# Reading a minibinder's interface with MipA, residue by residue

The target is the structural protein MipA from Gammaproteobacteria: MQSSFTAARCLDTAAIRRAASTLTIIGLALPLTALATGKQADDDSFWEIGLGVVSSQEAYTGMDSDIMPLPIVAFENRYIQLSGPELALKLPSYEFSDSNEFNFSIFGRYDFLGYEEGDAHILDGMEGRDGGFWAGFKTEWQNSFADISAEFATEAAGDSKGSSFNLAIEKTWLFKENFMLTPRLTANWLDSHYIDYYYGVRKNEVTVGRGYYNGKTGFNVEVGVLGGYVFEQKHFVLLDVGITSLASEIKDSPLVDSSTESSIAFGYLYRF

The starting design is a 78-residue minibinder: MSEKEKKIEEIKKKYLKAGNKGPRRKIWNPYLEEALALTKDPEIKRRIKRLMRRPNNPRTYFEAVDVIREVKEEVKKE

Here is the predicted structure of the unmutated complex.
């Protein structure tokens, strides 16, 4: 969920090259020829490739909403899940009963969040903030009621040195044999390093209109929904909308005058 | 409607009703096994077996619905 907003900024040529380099390094532990040639390693795998657009309204004062292209690349089998800038290694699952399964994984992902001076007037004179590489652990409880997940992540390489904990619930419904709808509710705890890096104002960044601020641990709550339509078996049209209620510790920042962030994404993908 | 067609339609209705009700392999594979027993087309058999091995992913549901529909069309032409 955090990654969808960050993905809107990944089209910078330098960011694209960095993402490709990360995939190359990670790919050394995997058969590169199977990924490079599109060769399926086994019959339980699938690829999804597509393209979409995302528009996000960030909380920074005066920051414009941009419409950004969103490349979609996914691969999954019983051992690995690749979802855009995230690569997960699946650990053994545990089935408590026929209607309960617990899934576990470790993952790494690149987070493209950040800003540069000039992205908004409130950011003039601020040192830029960059995304980083995050690693963590995820568990997912699939049951007859819903999919419930918990994720712990920390920035392993980058400037924020932040950590996060995410708890989410979602459920998918089918309509008319070709529509899906997946509402979600997510709580995301962000530690003081994260909030201070992205929303803090350092002493050398203070101006008459922008005071000192030291970020503190807080949490965001998001509600959202993903809608999907399938045609001709393997063609998917997707629409995702989300709105996030920001932590008090983010809203208190001199850089922020909004209590919410929002996003809308539209995409097409093909499943091989 | 033949007996095979009624059975396939029942399988499809049960599968769609199952929805997101826990581990999808445990929910949908019994329905895919029933469809597998009804098809004679080797390509459809391979697709059903492949789907039964795929990871839990919400979009796999639509592929399963499609293949069950194809079995219905095969049985209808018999």
């Amino acid at each position: 969920m955090q990654s969808s907003f960050t993905a809107a900024r990944c089209l910078d040529t330098a960011a694209i090259r960095r993402a490709a380099s990360t995939l190359t390094i990670i790919g050394l532990a995997l058969p590169l020829t199977a990924l490079a040639t599109g060769k399926q390693a086994d019959d339980d795998s699938f690829w999804e490739i597509g393209l979409g657009v995302v528009s996000s309204q960030e909380a920074y004062t005066g920051m414009d909403s941009d419409i950004m292209p969103l490349p979609i690349v996914a691969f999954e089998n019983r051992y690995i899940q690749l979802s855009g800038p995230e690569l997960a290694l699946k650990l053994p699952s545990y089935e408590f009963s026929d209607s309960n399964e617990f899934n576990f994984s470790i993952f790494g992902r690149y987070d493209f969040l950040g800003y540069e001076e000039g992205d908004a007037h409130i950011l003039d004179g601020m040192e830029g903030r960059d995304g980083g590489f995050w690693a963590g652990f995820k568990t997912e409880w699939q049951n007859s009621f819903a999919d419930i997940s918990a994720e712990f992540a920390t920035e392993a390489a980058g400037d924020s040195k932040g950590s996060s904990f995410n708890l989410a619930i979602e459920k998918t419904w089918l309509f008319k044999e070709n529509f899906m709808l997946t509402p979600r509710l997510t709580a995301n705890w962000l530690d003081s390093h994260y909030i201070d890096y992205y929303y803090g104002v350092r002493k050398n960044e203070v101006t008459v209109g922008r005071g000192y601020y030291n970020g503190k641990t807080g949490f965001n709550v998001e509600v959202g929904v993903l809608g999907g339509y399938v045609f001709e078996q393997k063609h998917f049209v997707l629409l995702d909308v989300g709105i996030t209620s920001l932590a008090s510790e983010i809203k208190d920042s001199p850089l922020v005058d909004s209590s919410t962030e929002s996003s809308i994404a539209f995409g097409y993908l093909y499943r091989f | 409607m033949s007996e095979k067609e009624k059975k396939i339609e029942e399988i499809k209705k049960k599968y769609l009703k199952a929805g997101n009700k826990g581990p999808r392999r445990k929910i949908w594979n019994p329905y895919l096994e029933e469809a597998l027993a009804l098809t004679k087309d080797p390509e459809i058999k391979r697709r059903i077996k492949r789907l039964m091995r795929r990871p839990n992913n919400p979009r796999t549901y639509f592929e399963a619905v499609d293949v069950i529909r194809e079995v219905k069309e095969e049985v209808k032409k018999e």

The site lies across MipA's strands and neighbouring loops. It includes hydrophobic side chains such as Phe46, Leu174, Met180 and Phe236, many acidic ones, and the basic Arg271. The binder meets it with four helices and two connecting loops.

Every structure and binding effect here is a computational prediction, with nothing measured. Each variant is made from, and compared with, the best design so far, called the incumbent.

## Helix 4 and the wider scaffold

How does P58L alter the way the binder recognises the target? Binder Pro58, at the start of helix 4, only grazes target Thr172 and Met180.

Prediction: Recognition worsens. Leucine rests more fully against both, but binder Asn57 loses its hydrogen bond to target Arg271, and Pro55 leaves target Phe46. The rigid proline may help position the preceding loop.

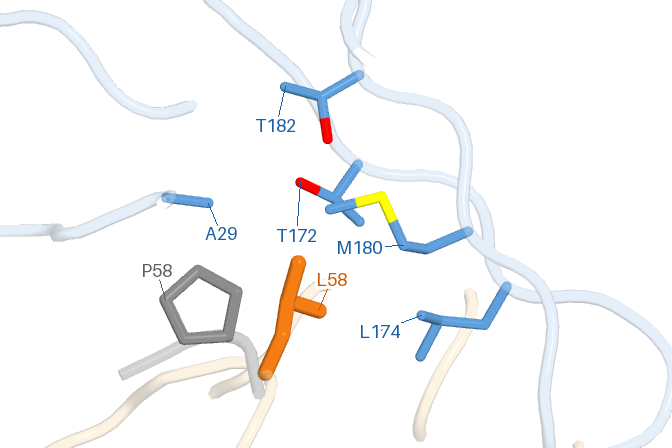
P58L near target Thr172, Leu174 and Met180, with the old side chain gray, the new one orange and target residues blue. Here and below, any dashes link polar atoms that lie close in one sampled model; a bond that most other predictions lack is treated as absent in the text.

How would F62E/E70D change the interaction with the target? In helix 4, Phe62 nestles among target Leu174, Asn178, Phe179, Met180, Val230 and Phe236, while Glu70 hydrogen-bonds to target Gln233.

Prediction: It would weaken it greatly. The model cannot place this binder reliably. Putting a charge into a hydrophobic patch is the likelier cause, though neither substitution is tested alone.

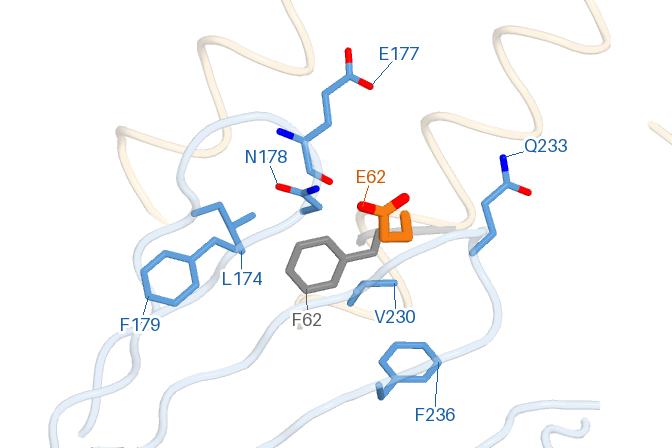
F62E among target Leu174, Phe179, Val230 and Phe236.

Weaker or stronger: the binder with E33K? Glu33, in helix 2, has no lasting contact with MipA.

Prediction: Stronger, so E33K enters the incumbent. Lysine makes no lasting contact either, although binder Arg24 gains a hydrogen bond to the backbone of target Asn143. Added positive charge may suit this acidic site, but local contacts do not explain the gain.

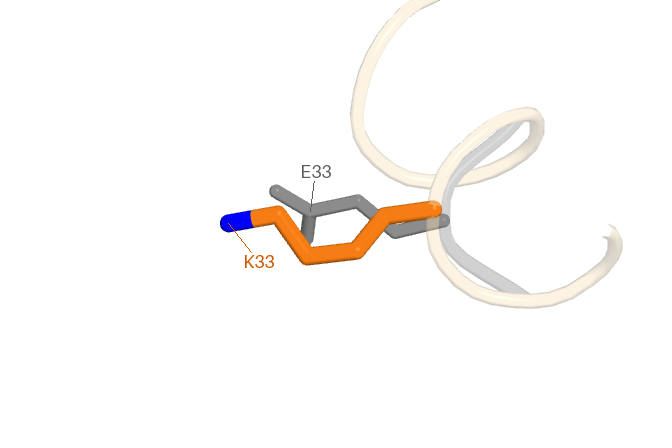
E33K, with no target residue near enough to draw.

## Around target Leu174 and Arg271

Does N20E/Y61E confer improved recognition of the target? Binder loop residue Asn20 hydrogen-bonds through its backbone to target Lys171 and also bonds to the backbone of Leu174. Tyr61, in helix 4, lies against that leucine.

Prediction: No, recognition worsens. Glu20 loses both bonds. Glu61 still reaches Leu174, but a carboxylate is probably a poorer partner for it than an aromatic ring. Either change could be responsible.

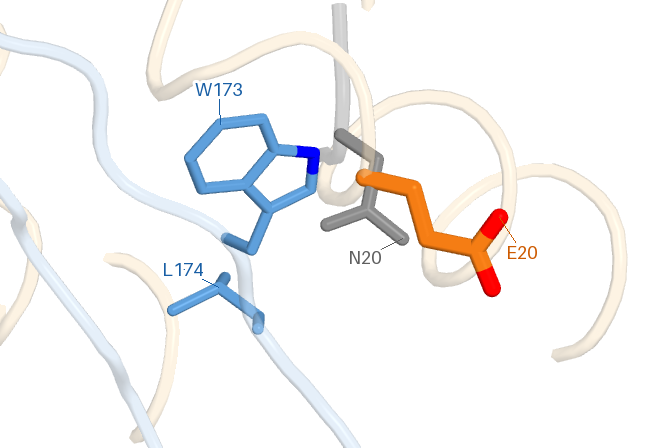
N20E beside target Trp173 and Leu174.

How does R59M affect recognition? Arg59, in helix 4, forms a salt bridge with target Glu48 and touches Phe236 and Leu269, but sits near the like-charged Arg271.

Prediction: Recognition worsens. Methionine contacts target Phe5, Phe236 and Arg271. The lost salt bridge apparently matters more than the repulsion removed.

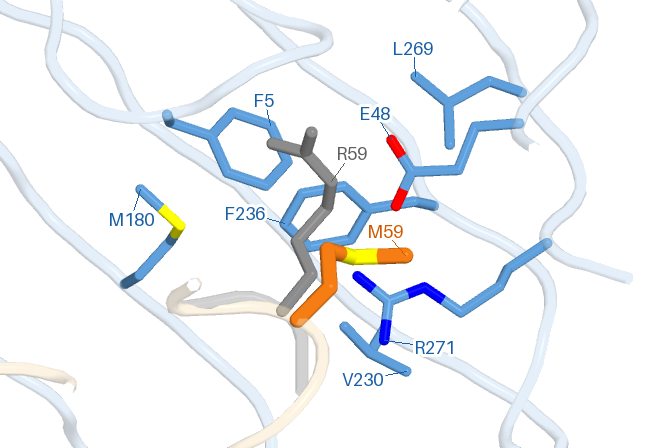
R59M amid target Phe5, Glu48, Phe236 and Arg271.

How would N20E/P23K change the interaction? Asn20 bonds to target Lys171 and Leu174, and Pro23, in the same binder loop, leans on target Thr172.

Prediction: It would weaken it. Binder Gly19 and Glu20 make backbone hydrogen bonds with Leu174, but the Lys171 bond goes and Lys23 finds no steady partner. The original loop shape may fit better.

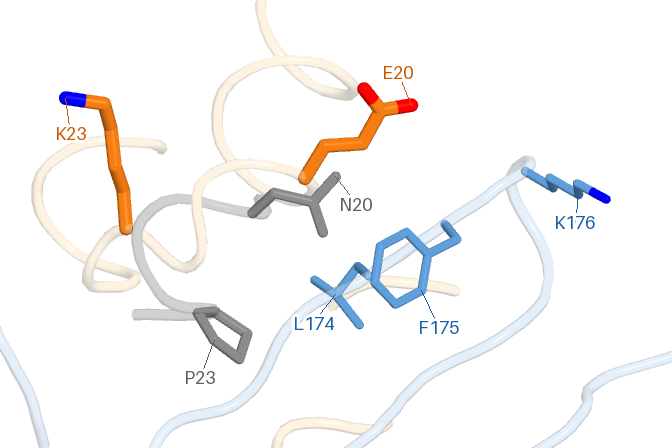
N20E/P23K near target Leu174, Phe175 and Lys176, with the old binder laid onto the new pose.

## Helices 1 and 4 along target Glu177

Weaker or stronger: the binder with K12V/E63K? Lys12, in helix 1, forms a salt bridge with target Glu177, and Glu63, in helix 4, forms one with target Arg271.

Prediction: Much weaker. The binder shifts, Val12 loses contact, and Lys63 faces Arg271 with the same charge. Losing both bridges while adding repulsion plausibly explains the drop.

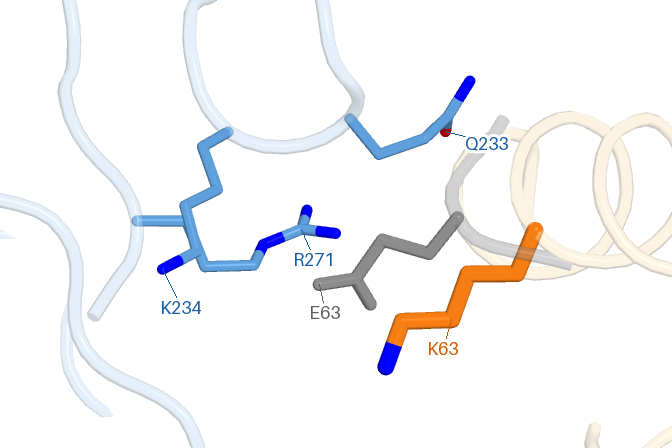
E63K near target Gln233, Lys234 and Arg271.

Does L16Y/D66N improve recognition? Leu16, in helix 1, rests against target Glu177, and Asp66, in helix 4, against target Gln233.

Prediction: No, recognition worsens. Asn66 keeps its contact, while Tyr16 only brushes Glu177. The ring may fit less well than leucine, though the lost charge at 66 could also matter.

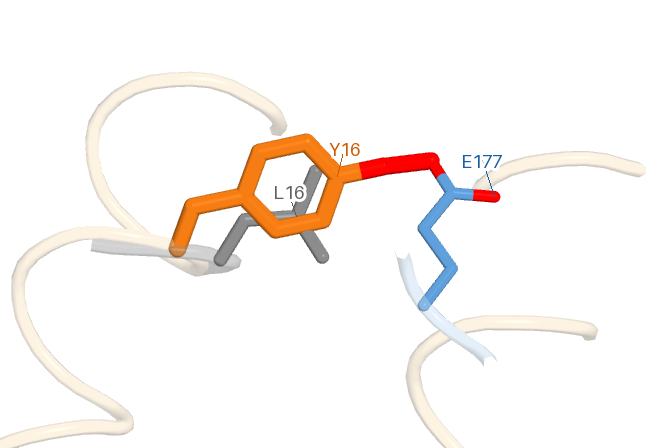
L16Y beside target Glu177.

How does V65I alter recognition? Val65, in helix 4, also touches target Glu177.

Prediction: Recognition is essentially unchanged, and the incumbent stays. Isoleucine makes the same contact, so its extra carbon seems tolerated without adding anything useful.

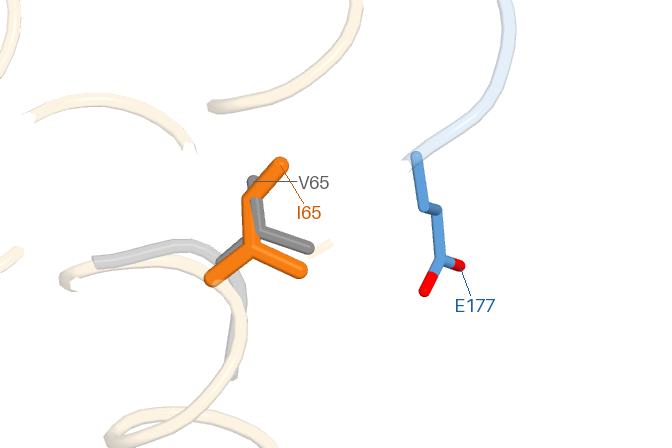
V65I beside target Glu177.

How would L16E/E63K change the interaction? Binder Leu16 lies against target Glu177, and binder Glu63 pairs with target Arg271.

Prediction: It would weaken it sharply. Both new side chains meet like charges, the binder moves, and its Asn57 loses the bond to Arg271. Both variants containing E63K fare badly, which suggests a preference for an acid here without isolating it.

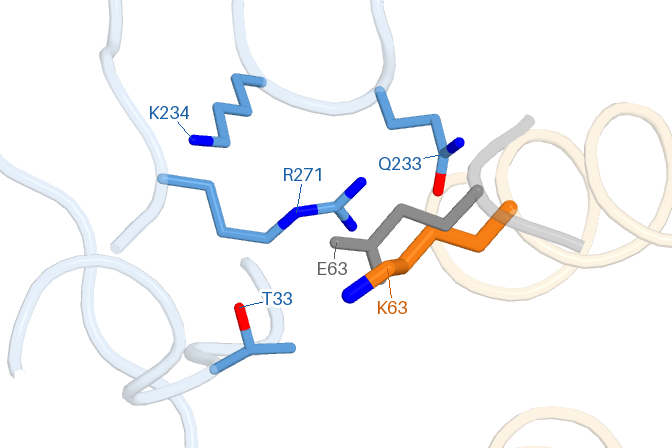
E63K near target Thr33, Gln233, Lys234 and Arg271.

## The binder's loops and the start of helix 2

Weaker or stronger: the binder with R54F/T60N? Loop residue Arg54 touches target Phe46 and bonds to the backbone of Ser45, close to the positive Arg271. Thr60, in helix 4, hydrogen-bonds to that target arginine.

Prediction: Stronger, and both substitutions join E33K in the incumbent. The binder repositions, with Phe54 against target Asp44, Phe46, Glu76, Asn77 and Arg78. Asn60 keeps the Arg271 bond and adds contact with Phe46. Broader packing and less repulsion probably help, but the credit cannot be divided.

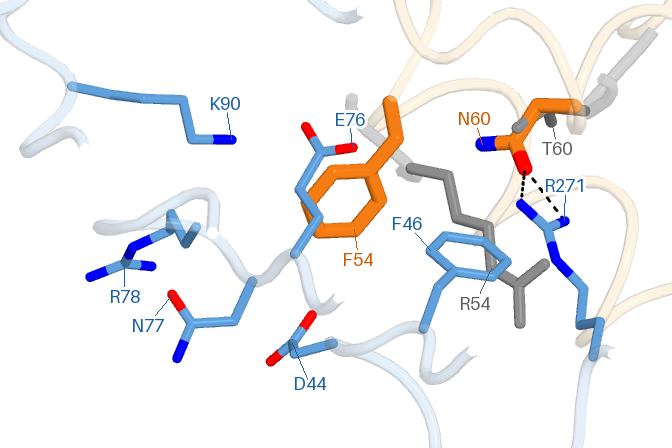
R54F/T60N with target Asp44, Phe46, Glu76, Asn77, Arg78 and Arg271.

Does G22S/P23K confer better recognition? Binder Gly22 shares a backbone hydrogen bond with target Asn143, and Pro23 now sits against target Ser99, Asn100, Glu101 and Gln142.

Prediction: No, recognition worsens greatly. The binder shifts, Ser22 makes only glancing contact, and Lys23 holds nothing steadily. Binder Arg24 also lets go of target Gln142. Glycine's flexibility and proline's rigidity may together shape this turn.

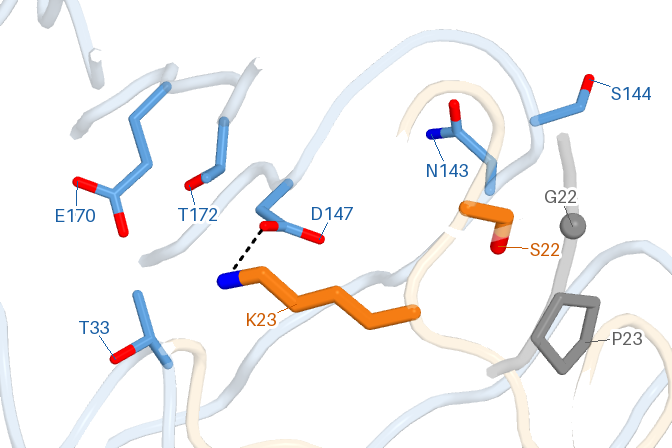
G22S/P23K near target Asn143, Ser144 and Asp147, with the old binder laid onto the new pose.

How does N56L alter recognition? Binder Asn56, in the loop before helix 4, hydrogen-bonds to target Gln142.

Prediction: Recognition worsens greatly. Leucine only skims target Glu101, Asn103 and Gln142, and binder Pro23 also loses touch with Gln142. Although similar to asparagine in size, leucine has no side-chain hydrogen bonds to offer this polar patch, a likely reason for the loss.

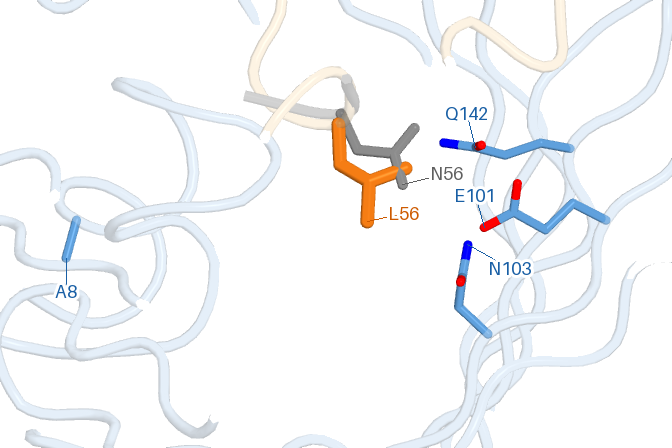
N56L near target Glu101, Asn103 and Gln142.

How would R25Y change the interaction? Arg25, in helix 2, now forms salt bridges with target Glu95 and Glu101.

Prediction: It would weaken it severely. Tyrosine finds no stable contact, the binder moves, and its Asn20 loses the bond to target Lys171. A neutral ring seems unable to replace a positive charge shared between two acids.

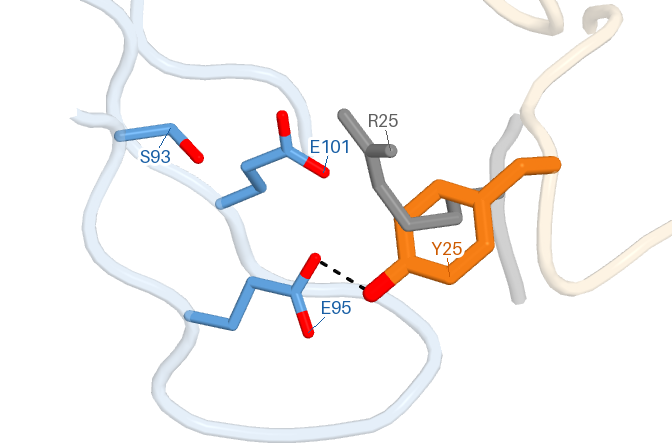
R25Y near target Ser93, Glu95 and Glu101.

Weaker or stronger: the binder with F54Y/N56R? Binder Phe54 covers the patch around target Phe46, and Asn56 bonds to target Gln142.

Prediction: Weaker. Tyr54 keeps the packing and adds hydrogen bonds to target Asp44 and Arg78, while Arg56 bonds to target Asn103 instead of Gln142. However, binder Asn57 loses its bonds to target Glu76 and Arg271. The new bonds may come at the expense of the loop's fit.

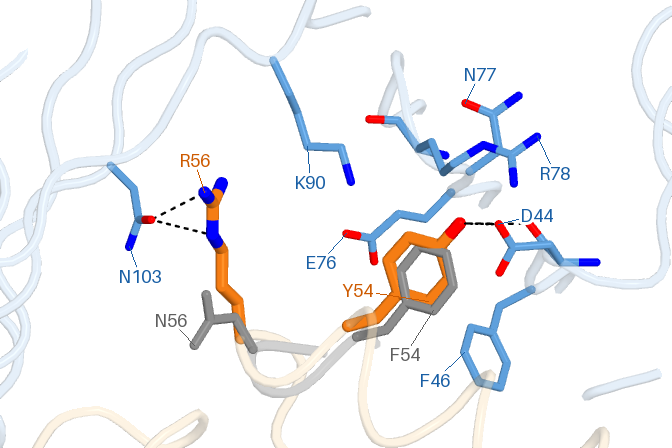
F54Y/N56R with target Asp44, Phe46, Glu76, Arg78 and Asn103.

Does R24Y/F54P improve recognition? Arg24, in helix 2, forms a salt bridge with target Asp147 and a backbone hydrogen bond with Gln142. Binder Phe54 lies against target Phe46 and its neighbours.

Prediction: No, recognition is far worse. The binder shifts, Tyr24 merely brushes Asp147, and Pro54 ends up loosely near target Lys90, Ser93 and Glu101. Losing either the charge pair or the aromatic packing could contribute.

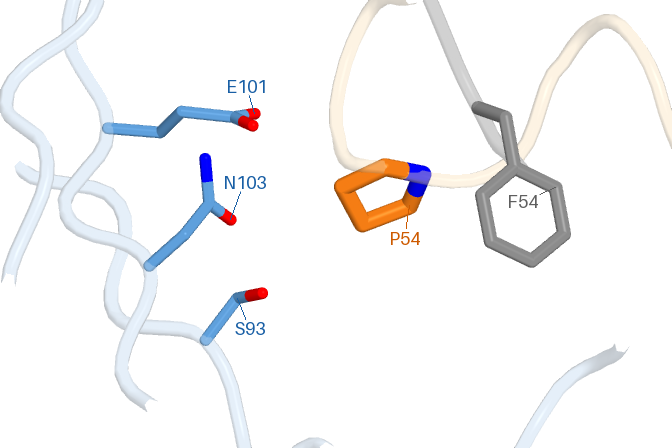
F54P near target Ser93, Glu101 and Asn103, with the old binder laid onto the new pose.

## What MipA wants from a binder

The best design carries E33K/R54F/T60N and is predicted to bind far better than the start, with a confidently modelled interface: MSEKEKKIEEIKKKYLKAGNKGPRRKIWNPYLKEALALTKDPEIKRRIKRLMRFPNNPRNYFEAVDVIREVKEEVKKE

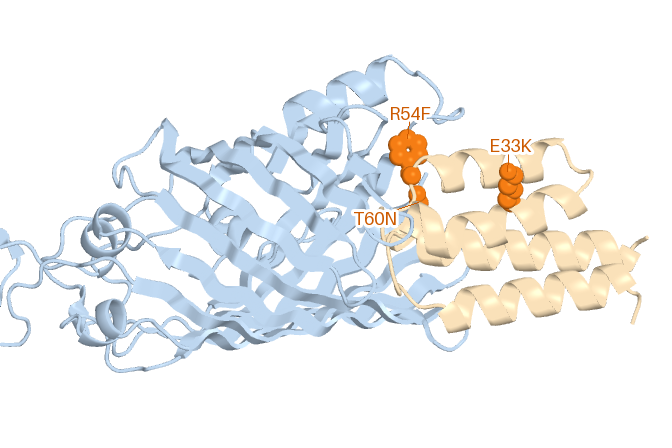
The whole final complex, with the target pale blue, the binder pale orange and the side chains that differ from the start as orange spheres.

The predictions favor aromatic rings on the hydrophobic patches: binder Phe62 near target Met180, Val230 and Phe236, Tyr61 against Leu174, and Phe54 against Phe46. Support for each comes from paired substitutions.

They also favor matched charges. The clearest cases are binder Arg25 with target Glu95 and Glu101, and binder Arg59 with target Glu48. Lys33 helps without steady contact. Paired variants also point to keeping binder Lys12 opposite target Glu177, Arg24 opposite Asp147, and Glu63 opposite Arg271.

In and beside the binder's loops, the preference is for compact polar side chains, with Asn56 bonding to target Gln142 and Asn57 and Asn60 to Arg271, while Gly22, Pro23 and Pro58 probably maintain the shape. Position 65 accepts valine or isoleucine.

The models argue against putting acids on the hydrophobic patches, adding like charges opposite target Glu177 or Arg271, and gaining a local contact at the cost of the hydrogen bonds next door.